# Fitting an antibody to a basic helix of peptide deformylase

A helix crowded with arginine and lysine poses a chemical problem: a binder must accommodate mobile positive charges while also covering the hydrocarbon between them. Here the helix belongs to bacterial peptide deformylase, and the binder is an antibody Fv. Every structure and binding outcome below comes from computation, not measurement.

Target sequence: MAILDILIWPDPRLLEVSQPVTEIDDDLRQLASDMLETMYDADGVGLAAPQVGIRKRMVIVDIHAGADERPSGEKPLVLINPEFTHKEGALSWEEGCLSVPGELGEVTRSAKVTMKYMDLEGQEHVVEADGLKAVALQHECDHLDGKLFVDYLSRLKRNVIRRRMNKLRAERAAGA

Starting heavy and light chains: VH: DVQLQESGPSLVKPSQTLSLTCSVTGDSITDDFWSWIRKFPGNRLEYMGYVDYNGDTDYNPSLKSRISITRDTSKNQYYLDLNSVTTEDTATYYCANWVLGYWGQGTLVTVSA VL: DIVLTQSPATLSVTPGNSVSLSCRASQSIGKDLHWYQQKSHESPRLLIKFANERLSGIPSRFSGSGSGTDFTLSINSVETEDFGMYFCQQVVGSPYTFGGGTKLEIK

Predicted structure:
Amino acid sequence: MAILDILIWPDPRLLEVSQPVTEIDDDLRQLASDMLETMYDADGVGLAAPQVGIRKRMVIVDIHAGADERPSGEKPLVLINPEFTHKEGALSWEEGCLSVPGELGEVTRSAKVTMKYMDLEGQEHVVEADGLKAVALQHECDHLDGKLFVDYLSRLKRNVIRRRMNKLRAERAAGA
Amino acid sequence: DVQLQESGPSLVKPSQTLSLTCSVTGDSITDDFWSWIRKFPGNRLEYMGYVDYNGDTDYNPSLKSRISITRDTSKNQYYLDLNSVTTEDTATYYCANWVLGYWGQGTLVTVSA
Amino acid sequence: DIVLTQSPATLSVTPGNSVSLSCRASQSIGKDLHWYQQKSHESPRLLIKFANERLSGIPSRFSGSGSGTDFTLSINSVETEDFGMYFCQQVVGSPYTFGGGTKLEIK
């Protein structure tokens, strides 16, 4: 298991549309395992494959990451080729992103969602979600389309964030 | 340190174009939003417009028919042109950046016959 | 246009006392509000960005709070150099309007 490098916005790879997964093989299972470890190491509740430089339509979500106990039956989700089949309502949430470290922004999302997806065993599932889980699913699926929470913010707020992120990216490049 | 300095005429006749320059040192005008703001007699501040890091502009709708903001990245300068001025355009004009909130000293421009 | 209403228009205070300055927006602006100080014959100085983010070099006696439509700039233990004009500005969308200002003066 490996800790993967998380790309920092506005890295152009984050802005690309991810491709459907056509085969669920051991490499994909390894990627999902590495993404989970990477997300937990960074104290996140979600991660999308493009954030680690992989243009595949796979996301992970675990809204109970770091919690002492999980609700019964709740486990980390690995969602392959996710597709929303229903969205309703509105909910505002102060979102953060592992690809935009140290930054928060208020975003309005659908309050409830229904999504179908494939698991790592190739089985199709449907999930209904509200609250933080609905927010997380929408946030991570946006990454598959090259969209981040900063795209919902005011131009001035996004510019402040962009400048800070570019400085961070330059520091990482110089340290390599 | 970022420094901004306005330059241009202090007196402009009605119906003419008011033209100002903002000279920037210590930061690149390709790294922020660069704005013009004016302060009228009586302490009222008005946002006029900006040019962003890509060279795209935004203008206050109340001025949109009369205002132009341009830049010269090789000189690290940006410019205000305000057409068809009247005595109501008499104000202190400031240039300012948005990320660090630095402002120039301001320049008083009087519009008078 | 989003209207910002600052109150009071003038606030008289004895140095050492604490004050609060109000800015109210005509519609919700989240936390997209900046606070500026302008002393006589000086340019505006950005104190607080995005409602509560104090800029480097600004004394800790300055703080900002609020979200939505109601915002407050607080100055704990006012010092003589704090007298002057204070403006709020909404930074959510164009035109990026300013409030009418509050004059802080010695009592």
């Amino acid at each position: 298991m490996a800790i993967l490098d998380i790309l920092i916005w506005p890295d152009p790879r984050l802005l690309e549309v991810s491709q459907p997964v056509t085969e669920i093989d051991d490499d994909l299972r390894q990627l999902a395992s590495d993404m989970l470890e990477t997300m937990y190491d960074a104290d996140g509740v979600g991660l999308a494959a493009p954030q680690v430089g992989i243009r595949k339509r796979m996301v992970i979500v675990d809204i109970h990451a770091g919690a002492d106990e999980r609700p019964s039956g709740e486990k980390p989700l690995v969602l392959i080729n996710p597709e929303f089949t229903h969205k309703e309502g509105a909910l505002s949430w102060e979102e953060g992103c592992l690809s935009v470290p140290g930054e928060l922004g208020e975003v309005t999302r659908s309050a409830k969602v229904t999504m179908k997806y494939m698991d790592l065993e190739g089985q199709e599932h449907v999930v209904e979600a509200d609250g933080l889980k609905a927010v997380a699913l929408q946030h991570e699926c946006d990454h598959l389309d090259g969209k981040l929470f900063v795209d919902y913010l005011s131009r001035l707020k996004r510019n402040v964030i962009r400048r800070r992120m570019n400085k961070l990216r330059a520091e990482r490049a110089a340290g390599a | 340190d970022v420094q901004l300095q306005e330059s241009g005429p202090s007196l402009v006749k009605p119906s003419q174009t008011l033209s100002l320059t903002c000279s920037v040192t210590g930061d690149s005008i390709t790294d922020d939003f660069w704005s013009w703001i004016r302060k009228f007699p009586g302490n009222r501040l008005e946002y006029m417009g900006y040019v962003d890091y890509n060279g795209d502009t935004d203008y206050n709708p109340s001025l949109k028919s009369r205002i132009s903001i341009t830049r010269d990245t090789s000189k690290n300068q940006y410019y205000l042109d305000l057409n068809s001025v009247t005595t109501e355009d008499t104000a202190t004009y400031y240039c300012a950046n948005w990320v660090l909130g630095y402002w120039g000293q301001g320049t008083l421009v009087t519009v008078s016959a | 246009d989003i209207v910002l209403t600052q109150s009071p228009a003038t606030l008289s205070v004895t140095p050492g006392n604490s004050v609060s300055l109000s800015c109210r927006a005509s519609q919700s602006i989240g936390k997209d509000l900046h606070w500026y100080q302008q002393k006589s014959h000086e340019s505006p100085r950005l104190l607080i960005k995005f409602a509560n983010e104090r800029l480097s070099g600004i004394p800790s006696r300055f703080s900002g709070s609020g979200s939505g439509t109601d915002f407050t700039l607080s100055i704990n233990s006012v010092e003589t150099e704090d007298f002057g004009m204070y403006f709020c500005q909404q930074v959510v969308g164009s035109p990026y309007t300013f409030g009418g200002g509050t004059k802080l003066e010695i009592k």

Numbering runs sequentially along each chain, without antibody conventions. Binder residues are marked heavy or light; unmarked residues are the target's.

In the starting model, heavy Asp27 and heavy Asp32 form salt bridges with Arg163, and heavy Asp52 with Arg155. Heavy Phe33, heavy Trp98 and light Val91 surround Leu156. Each candidate is built on the best design so far, the incumbent, and its mutations carry forward only if it does better.

## Candidate 1

Heavy Asp52→Gln, heavy Val99→Asp, light Phe50→Tyr and light Val92→Leu, computed against the incumbent, are strongly negative for binding. No reliable pose emerges. Heavy Gln52 lacks the charge that paired with Arg155, and heavy Asp99 puts a carboxylate where valine lay against Val160 and Arg163. Either could be costly.

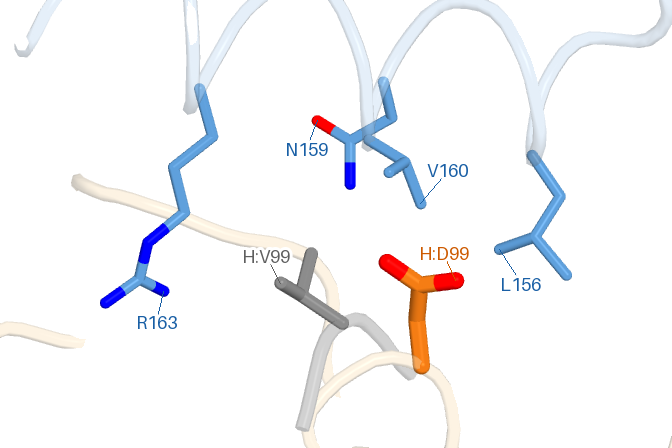
Heavy Val99→Asp, laid onto the earlier pose near Leu156, Val160 and Arg163, with the old side chain gray, the new one orange and target residues blue. The close-ups each come from a single predicted structure, whose polar contacts are dashed; only those that persist from model to model count as bonds in the text.

## Candidate 2

Heavy Asp27→Trp with heavy Tyr53→Trp weakens predicted binding. The first removes a charge partner of Arg163; the second enlarges a ring that rested on Asn159 and Arg162. The model cannot place this candidate confidently, so any new contacts are unknown.

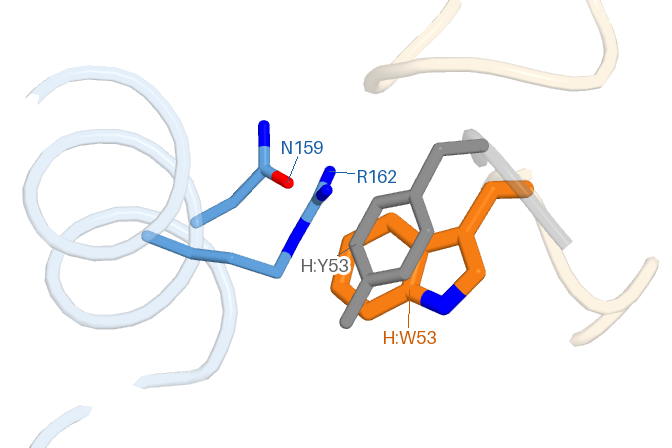
Heavy Tyr53→Trp, with Asn159 and Arg162.

## Candidate 3

When heavy Asp31→Gln, heavy Asp32→Trp, heavy Tyr53→Trp and light His34→Val are introduced, the predicted complex is much weaker. Its geometry is uncertain. Heavy Asp32 both hydrogen-bonded to Asn159 and paired with Arg163, and an indole cannot replace that carboxylate. This is one plausible cause among several.

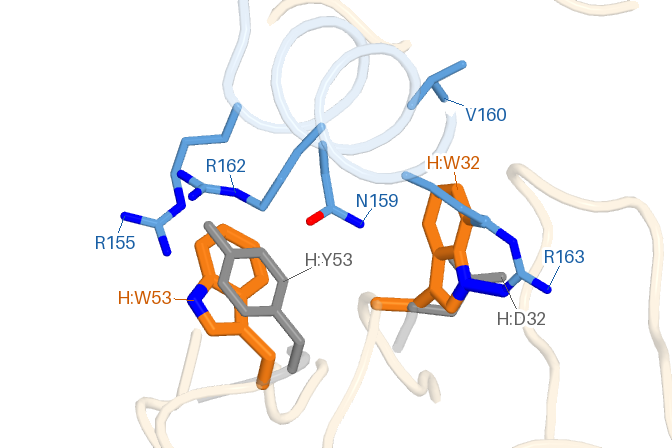
Heavy Asp32→Trp and heavy Tyr53→Trp, with Asn159, Arg162 and Arg163.

## Candidate 4

After heavy Asp32→Lys, heavy Asp52→Glu and heavy Tyr53→Trp, the predicted affinity is far lower. No pose is dependable, but lysine reverses the charge facing Arg163 and probably invites repulsion. Heavy Glu52 remains acidic, though its extra length may alter the approach to Arg155.

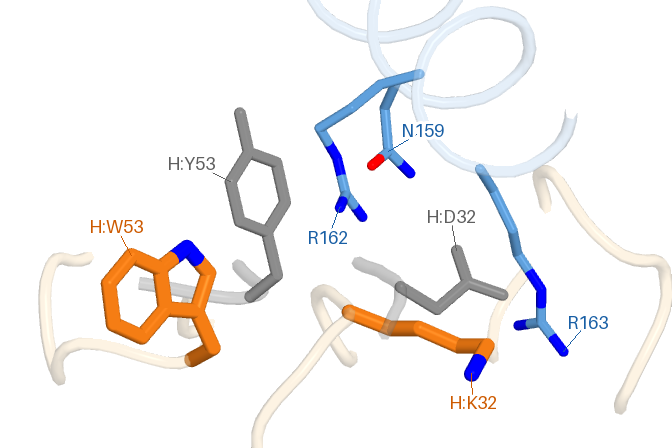
Heavy Tyr53→Trp and heavy Asp32→Lys, laid onto the earlier pose beside Asn159, Arg162 and Arg163.

## Candidate 5

In the variant with heavy Tyr53→Leu, heavy Val99→Glu and light Lys49→Arg, modelled recognition is much poorer than in the incumbent. The docking is unresolved. Heavy position 99 again receives an acid, perhaps too close to nonpolar Val160, while the light framework mutation keeps a positive charge near Arg164.

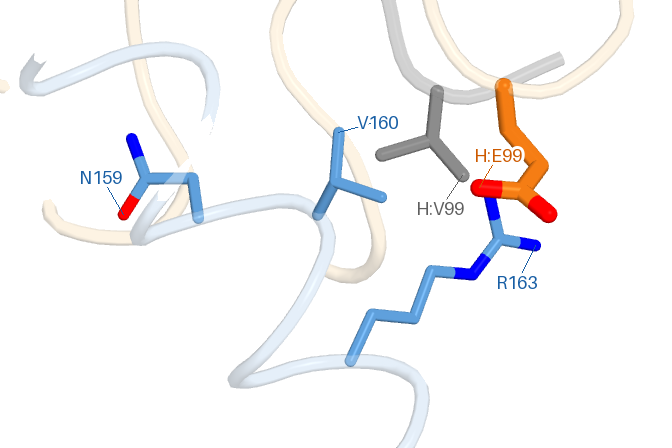
Heavy Val99→Glu, with Asn159, Val160 and Arg163.

## Candidate 6

Heavy Phe33→Gly and heavy Asp52→Ser, computed against the incumbent, are sharply negative for binding. Glycine removes the ring that covered Arg155, Leu156 and Asn159, and serine cannot form a salt bridge. Arg155 is likely left poorly supported, although there is no trustworthy pose to confirm it.

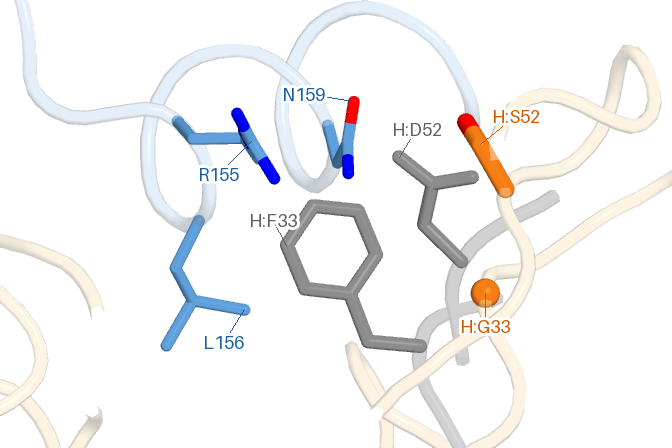
Heavy Phe33→Gly and heavy Asp52→Ser, with Arg155, Leu156 and Asn159.

## Candidate 7

Heavy Asp31→Glu with light Val92→Lys weakens computed binding. Heavy Asp31 made a backbone hydrogen bond to Arg163, and light Val92 only grazed Ser154. Those contacts explain little, and the new pose is uncertain. Adding lysine near a basic helix may be unfavorable.

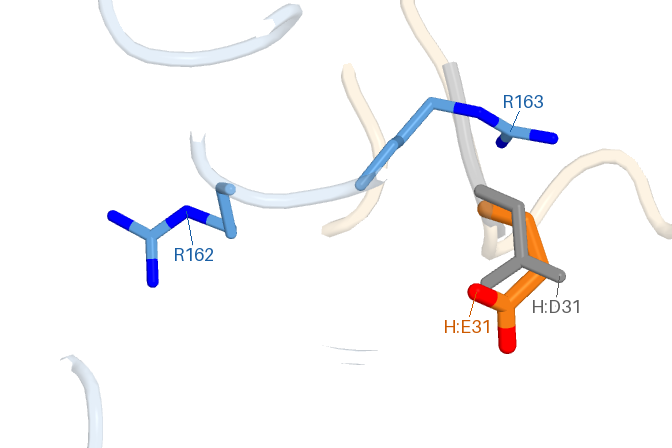
Heavy Asp31→Glu, with Arg162 and Arg163.

## Candidate 8

When heavy Phe33→Pro and heavy Tyr53→Ile are introduced, the modelled complex is far weaker. Both rings flanking Asn159 disappear, and no convincing arrangement takes their place. The smaller aliphatic replacements may not reach the helix, and proline could also distort heavy CDR1.

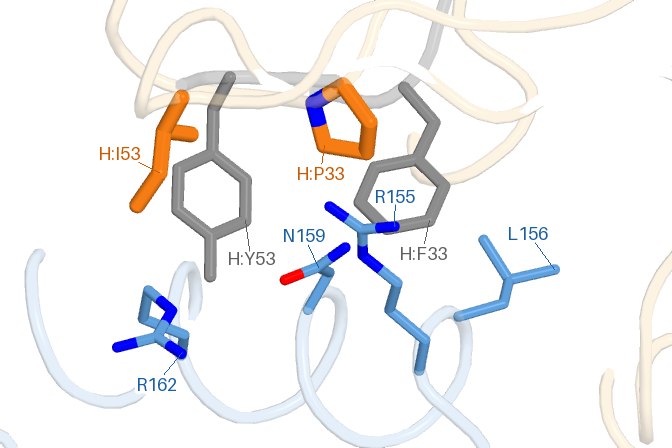
Heavy Phe33→Pro and heavy Tyr53→Ile, with Arg155, Asn159 and Arg162.

## Candidate 9

After heavy Phe33→Asn, heavy Tyr53→Gln and light Phe50→Leu, the expected affinity is much lower, with no settled pose. The light ring had covered Lys157 and Val160. Neutral amides and leucine apparently fail to make up for the lost aromatic surface, and they add no attraction to the helix's charges.

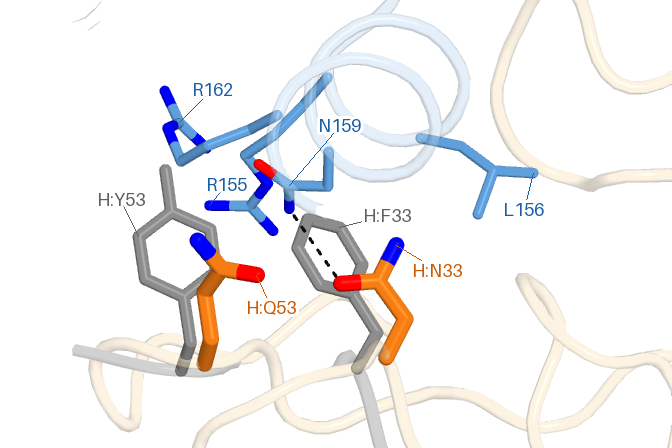
Heavy Phe33→Asn and heavy Tyr53→Gln, with Arg155, Asn159 and Arg162.

## Candidate 10

In the variant with heavy Asp31→Glu and light Val91→Thr, predicted recognition improves over the incumbent. Heavy Glu31 makes backbone hydrogen bonds to Arg162 as well as Arg163. Light Thr91, shaped much like valine, stays against Leu156. Elsewhere, heavy Val99 reaches Asn159 and light Asp32 gains a hydrogen bond to Ser154.

Heavy Glu31 also appeared in candidate 7, so it does not guarantee a gain. Both mutations enter the new incumbent.

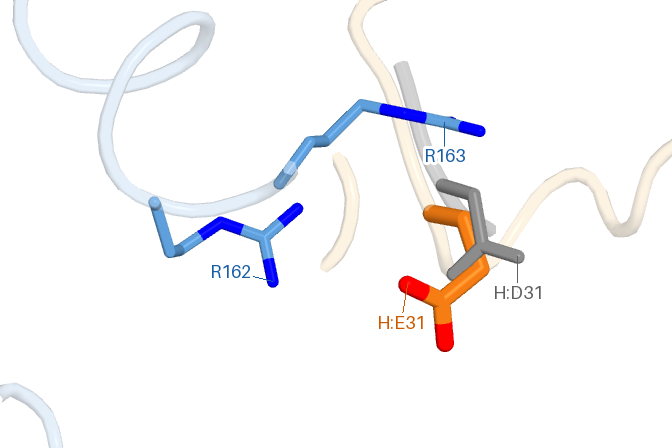
Heavy Asp31→Glu, with Arg162 and Arg163.

## Candidate 11

Heavy Val99→Ile and light Phe50→Leu, computed against the new incumbent, are negative for binding. Isoleucine keeps Val160 but exchanges Asn159 for Leu156. Light Leu50 only brushes Val160, whereas the ring had been lying on Leu156 and Lys157. That lost packing may outweigh a new salt bridge between light Glu53 and Arg164.

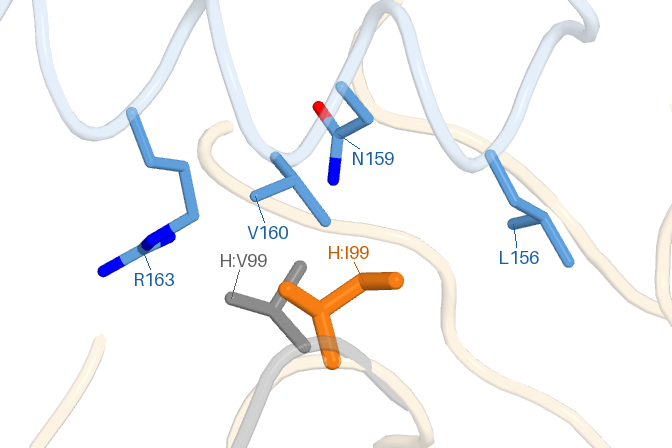
Heavy Val99→Ile, with Leu156, Asn159 and Val160.

## Candidate 12

Heavy Asp32→Gln, heavy Phe33→Gln and light His34→Tyr together weaken predicted binding. The antibody adopts a different pose: heavy Gln33 rests on Leu15, heavy Gln32 skims it, and light Tyr34 has no stable contact. The heavy positions had engaged Arg155, Asn159 and Arg163, so they may help anchor the original orientation.

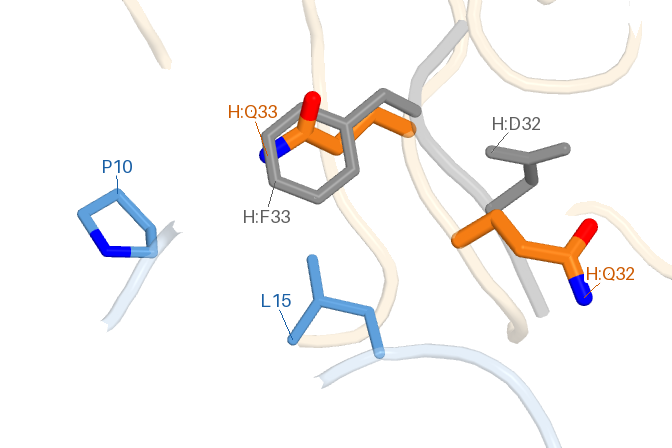
Heavy Phe33→Gln and heavy Asp32→Gln near Pro10 and Leu15, with the old binder laid onto the new pose.

## Candidate 13

When light Phe50→Tyr and light Thr91→Val are introduced, the computed complex is much weaker. Small changes beside Leu156 leave the model without a firm pose. The tyrosine hydroxyl may fit badly, or the threonine hydroxyl may be missed; this pair cannot distinguish the two.

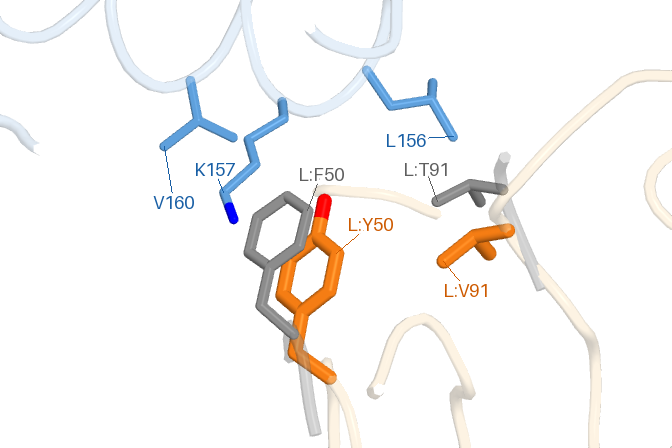
Light Phe50→Tyr and light Thr91→Val, with Leu156, Lys157 and Val160.

## Candidate 14

After heavy Tyr53→Asp, light Phe50→His and light Thr91→Ala, the predicted affinity is far lower. The placement is unreliable. Aspartate offers Arg162 a charge but gives up tyrosine's broad face, while histidine and alanine probably cover Leu156 less well.

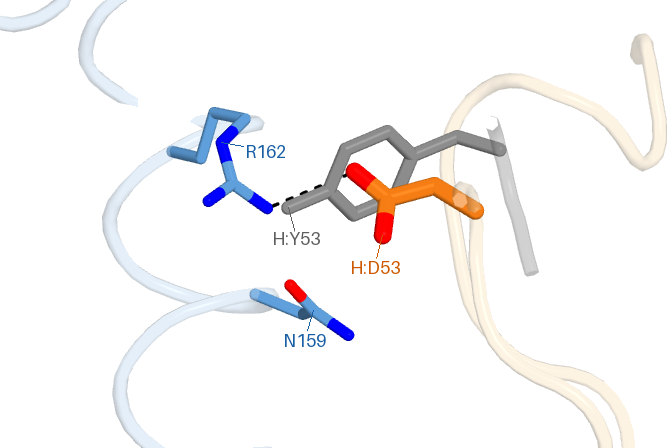
Heavy Tyr53→Asp, with Asn159 and Arg162.

## Candidate 15

In the variant with heavy Asp27→Glu, light Phe50→Thr and light Thr91→Val, computed recognition is much poorer than in the incumbent. No clear pose survives. The charge that faced Arg163 is preserved, so suspicion falls more on the light chain, where threonine is too small to reproduce the ring's cover of Leu156 and Lys157.

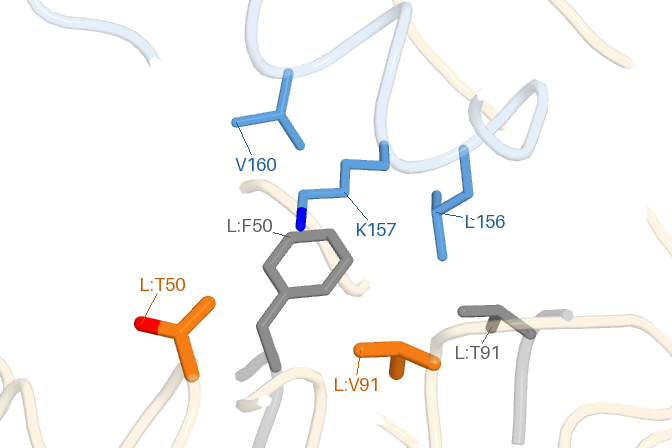
Light Phe50→Thr and light Thr91→Val, with Leu156, Lys157 and Val160.

## Candidate 16

Heavy Trp98→Leu, heavy Leu100→Glu and light His34→Phe, computed against the incumbent, are positive for binding. Heavy Leu98 keeps the packing on Leu156, which heavy Phe33 and light Tyr96 now also touch, while light Phe50 and light position 34 lose it. Heavy Glu31 drops its backbone bond to Arg163, and heavy Val99 leaves Asn159.

Neither heavy Glu100 nor light Phe34 holds a stable contact. Repacking around Leu156 or added negative charge could explain the gain. All three mutations carry forward.

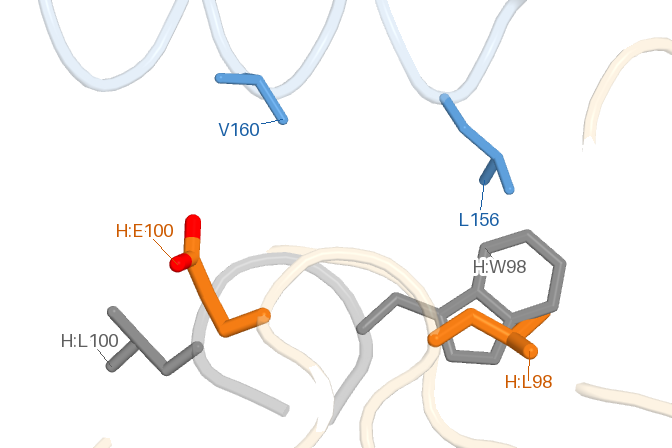
Heavy Trp98→Leu and heavy Leu100→Glu, with Leu156 and Val160.

## Candidate 17

Heavy Phe33→Glu, heavy Tyr50→Asn, heavy Gly101→Ala and light Val92→Glu together improve predicted binding. Heavy Glu33 forms a salt bridge with Arg155 and both hydrogen-bonds to and lies against Asn159. Unlike the neutral replacements tried there, it offers charge in exchange for the ring, which may be why it fits.

Heavy Asn50 gives up tyrosine's hydrogen bond and only grazes Arg155. Light Glu92 remains marginal at Ser154, and heavy Ala101 has no lasting contact. Heavy Val99 shifts from Leu156 toward Asn159 and Arg163, and heavy Glu100 also settles against Arg163. Heavy Glu31 loses a salt bridge with Arg162, and heavy Asp32 its hydrogen bond to Asn159. All four mutations are kept, with no individual credit established.

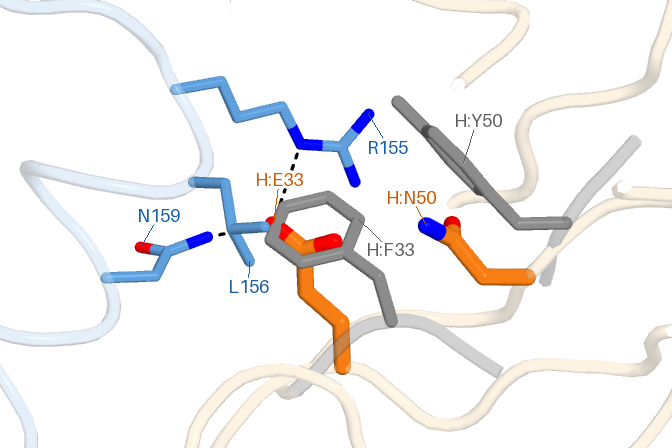
Heavy Phe33→Glu and heavy Tyr50→Asn, with Arg155, Leu156 and Asn159.

## What this target wants

Candidate 17 is the best design overall, combining its mutations with those of candidates 10 and 16. Its predicted binding is far better than the start's, and its interface is modelled with confidence.

Final heavy and light chains: VH: DVQLQESGPSLVKPSQTLSLTCSVTGDSITEDEWSWIRKFPGNRLEYMGNVDYNGDTDYNPSLKSRISITRDTSKNQYYLDLNSVTTEDTATYYCANLVEAYWGQGTLVTVSA VL: DIVLTQSPATLSVTPGNSVSLSCRASQSIGKDLFWYQQKSHESPRLLIKFANERLSGIPSRFSGSGSGTDFTLSINSVETEDFGMYFCQQTEGSPYTFGGGTKLEIK

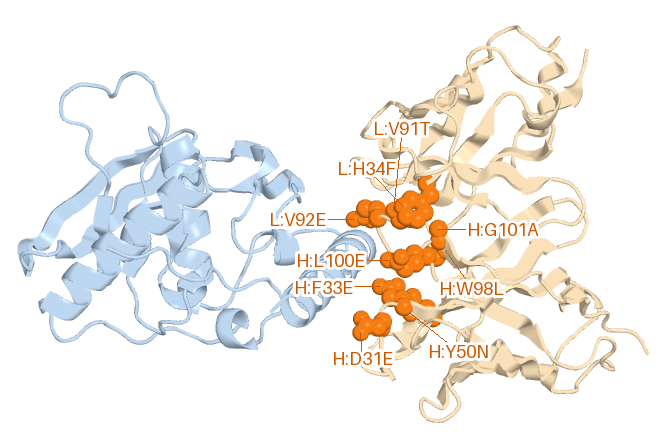
The final complex, with the target pale blue, the binder pale orange and side chains that differ from the start as orange spheres.

The predictions favor carboxylates facing the helix's charges. Heavy Asp27 and heavy Asp32 pair with Arg163, heavy Glu33 and heavy Asp52 with Arg155, heavy Glu100 with Lys167, and light Glu53 with Arg164. Light Asp32 adds a hydrogen bond to Ser154.

Between those charges, they favor uncharged packing. Heavy Leu98, light Thr91 and, in the final model, light Phe34 enclose Leu156. Compact heavy Val99 meets Asn159, Val160 and Arg163. Light Phe50 covers Lys157 and Val160, and heavy Tyr53 lies on Arg162.

The predictions argue against removing the acids at heavy 27, 32 and 52, adding lysine near the helix, or placing acids at heavy 53 and 99. Every candidate replacing heavy Tyr53 or light Phe50 fares worse, even with another aromatic. Because mutations always come in groups, these preferences remain inferences: keep those rings, cover the nonpolar patch, and put negative charge where it can reach a basic side chain without displacing that cover.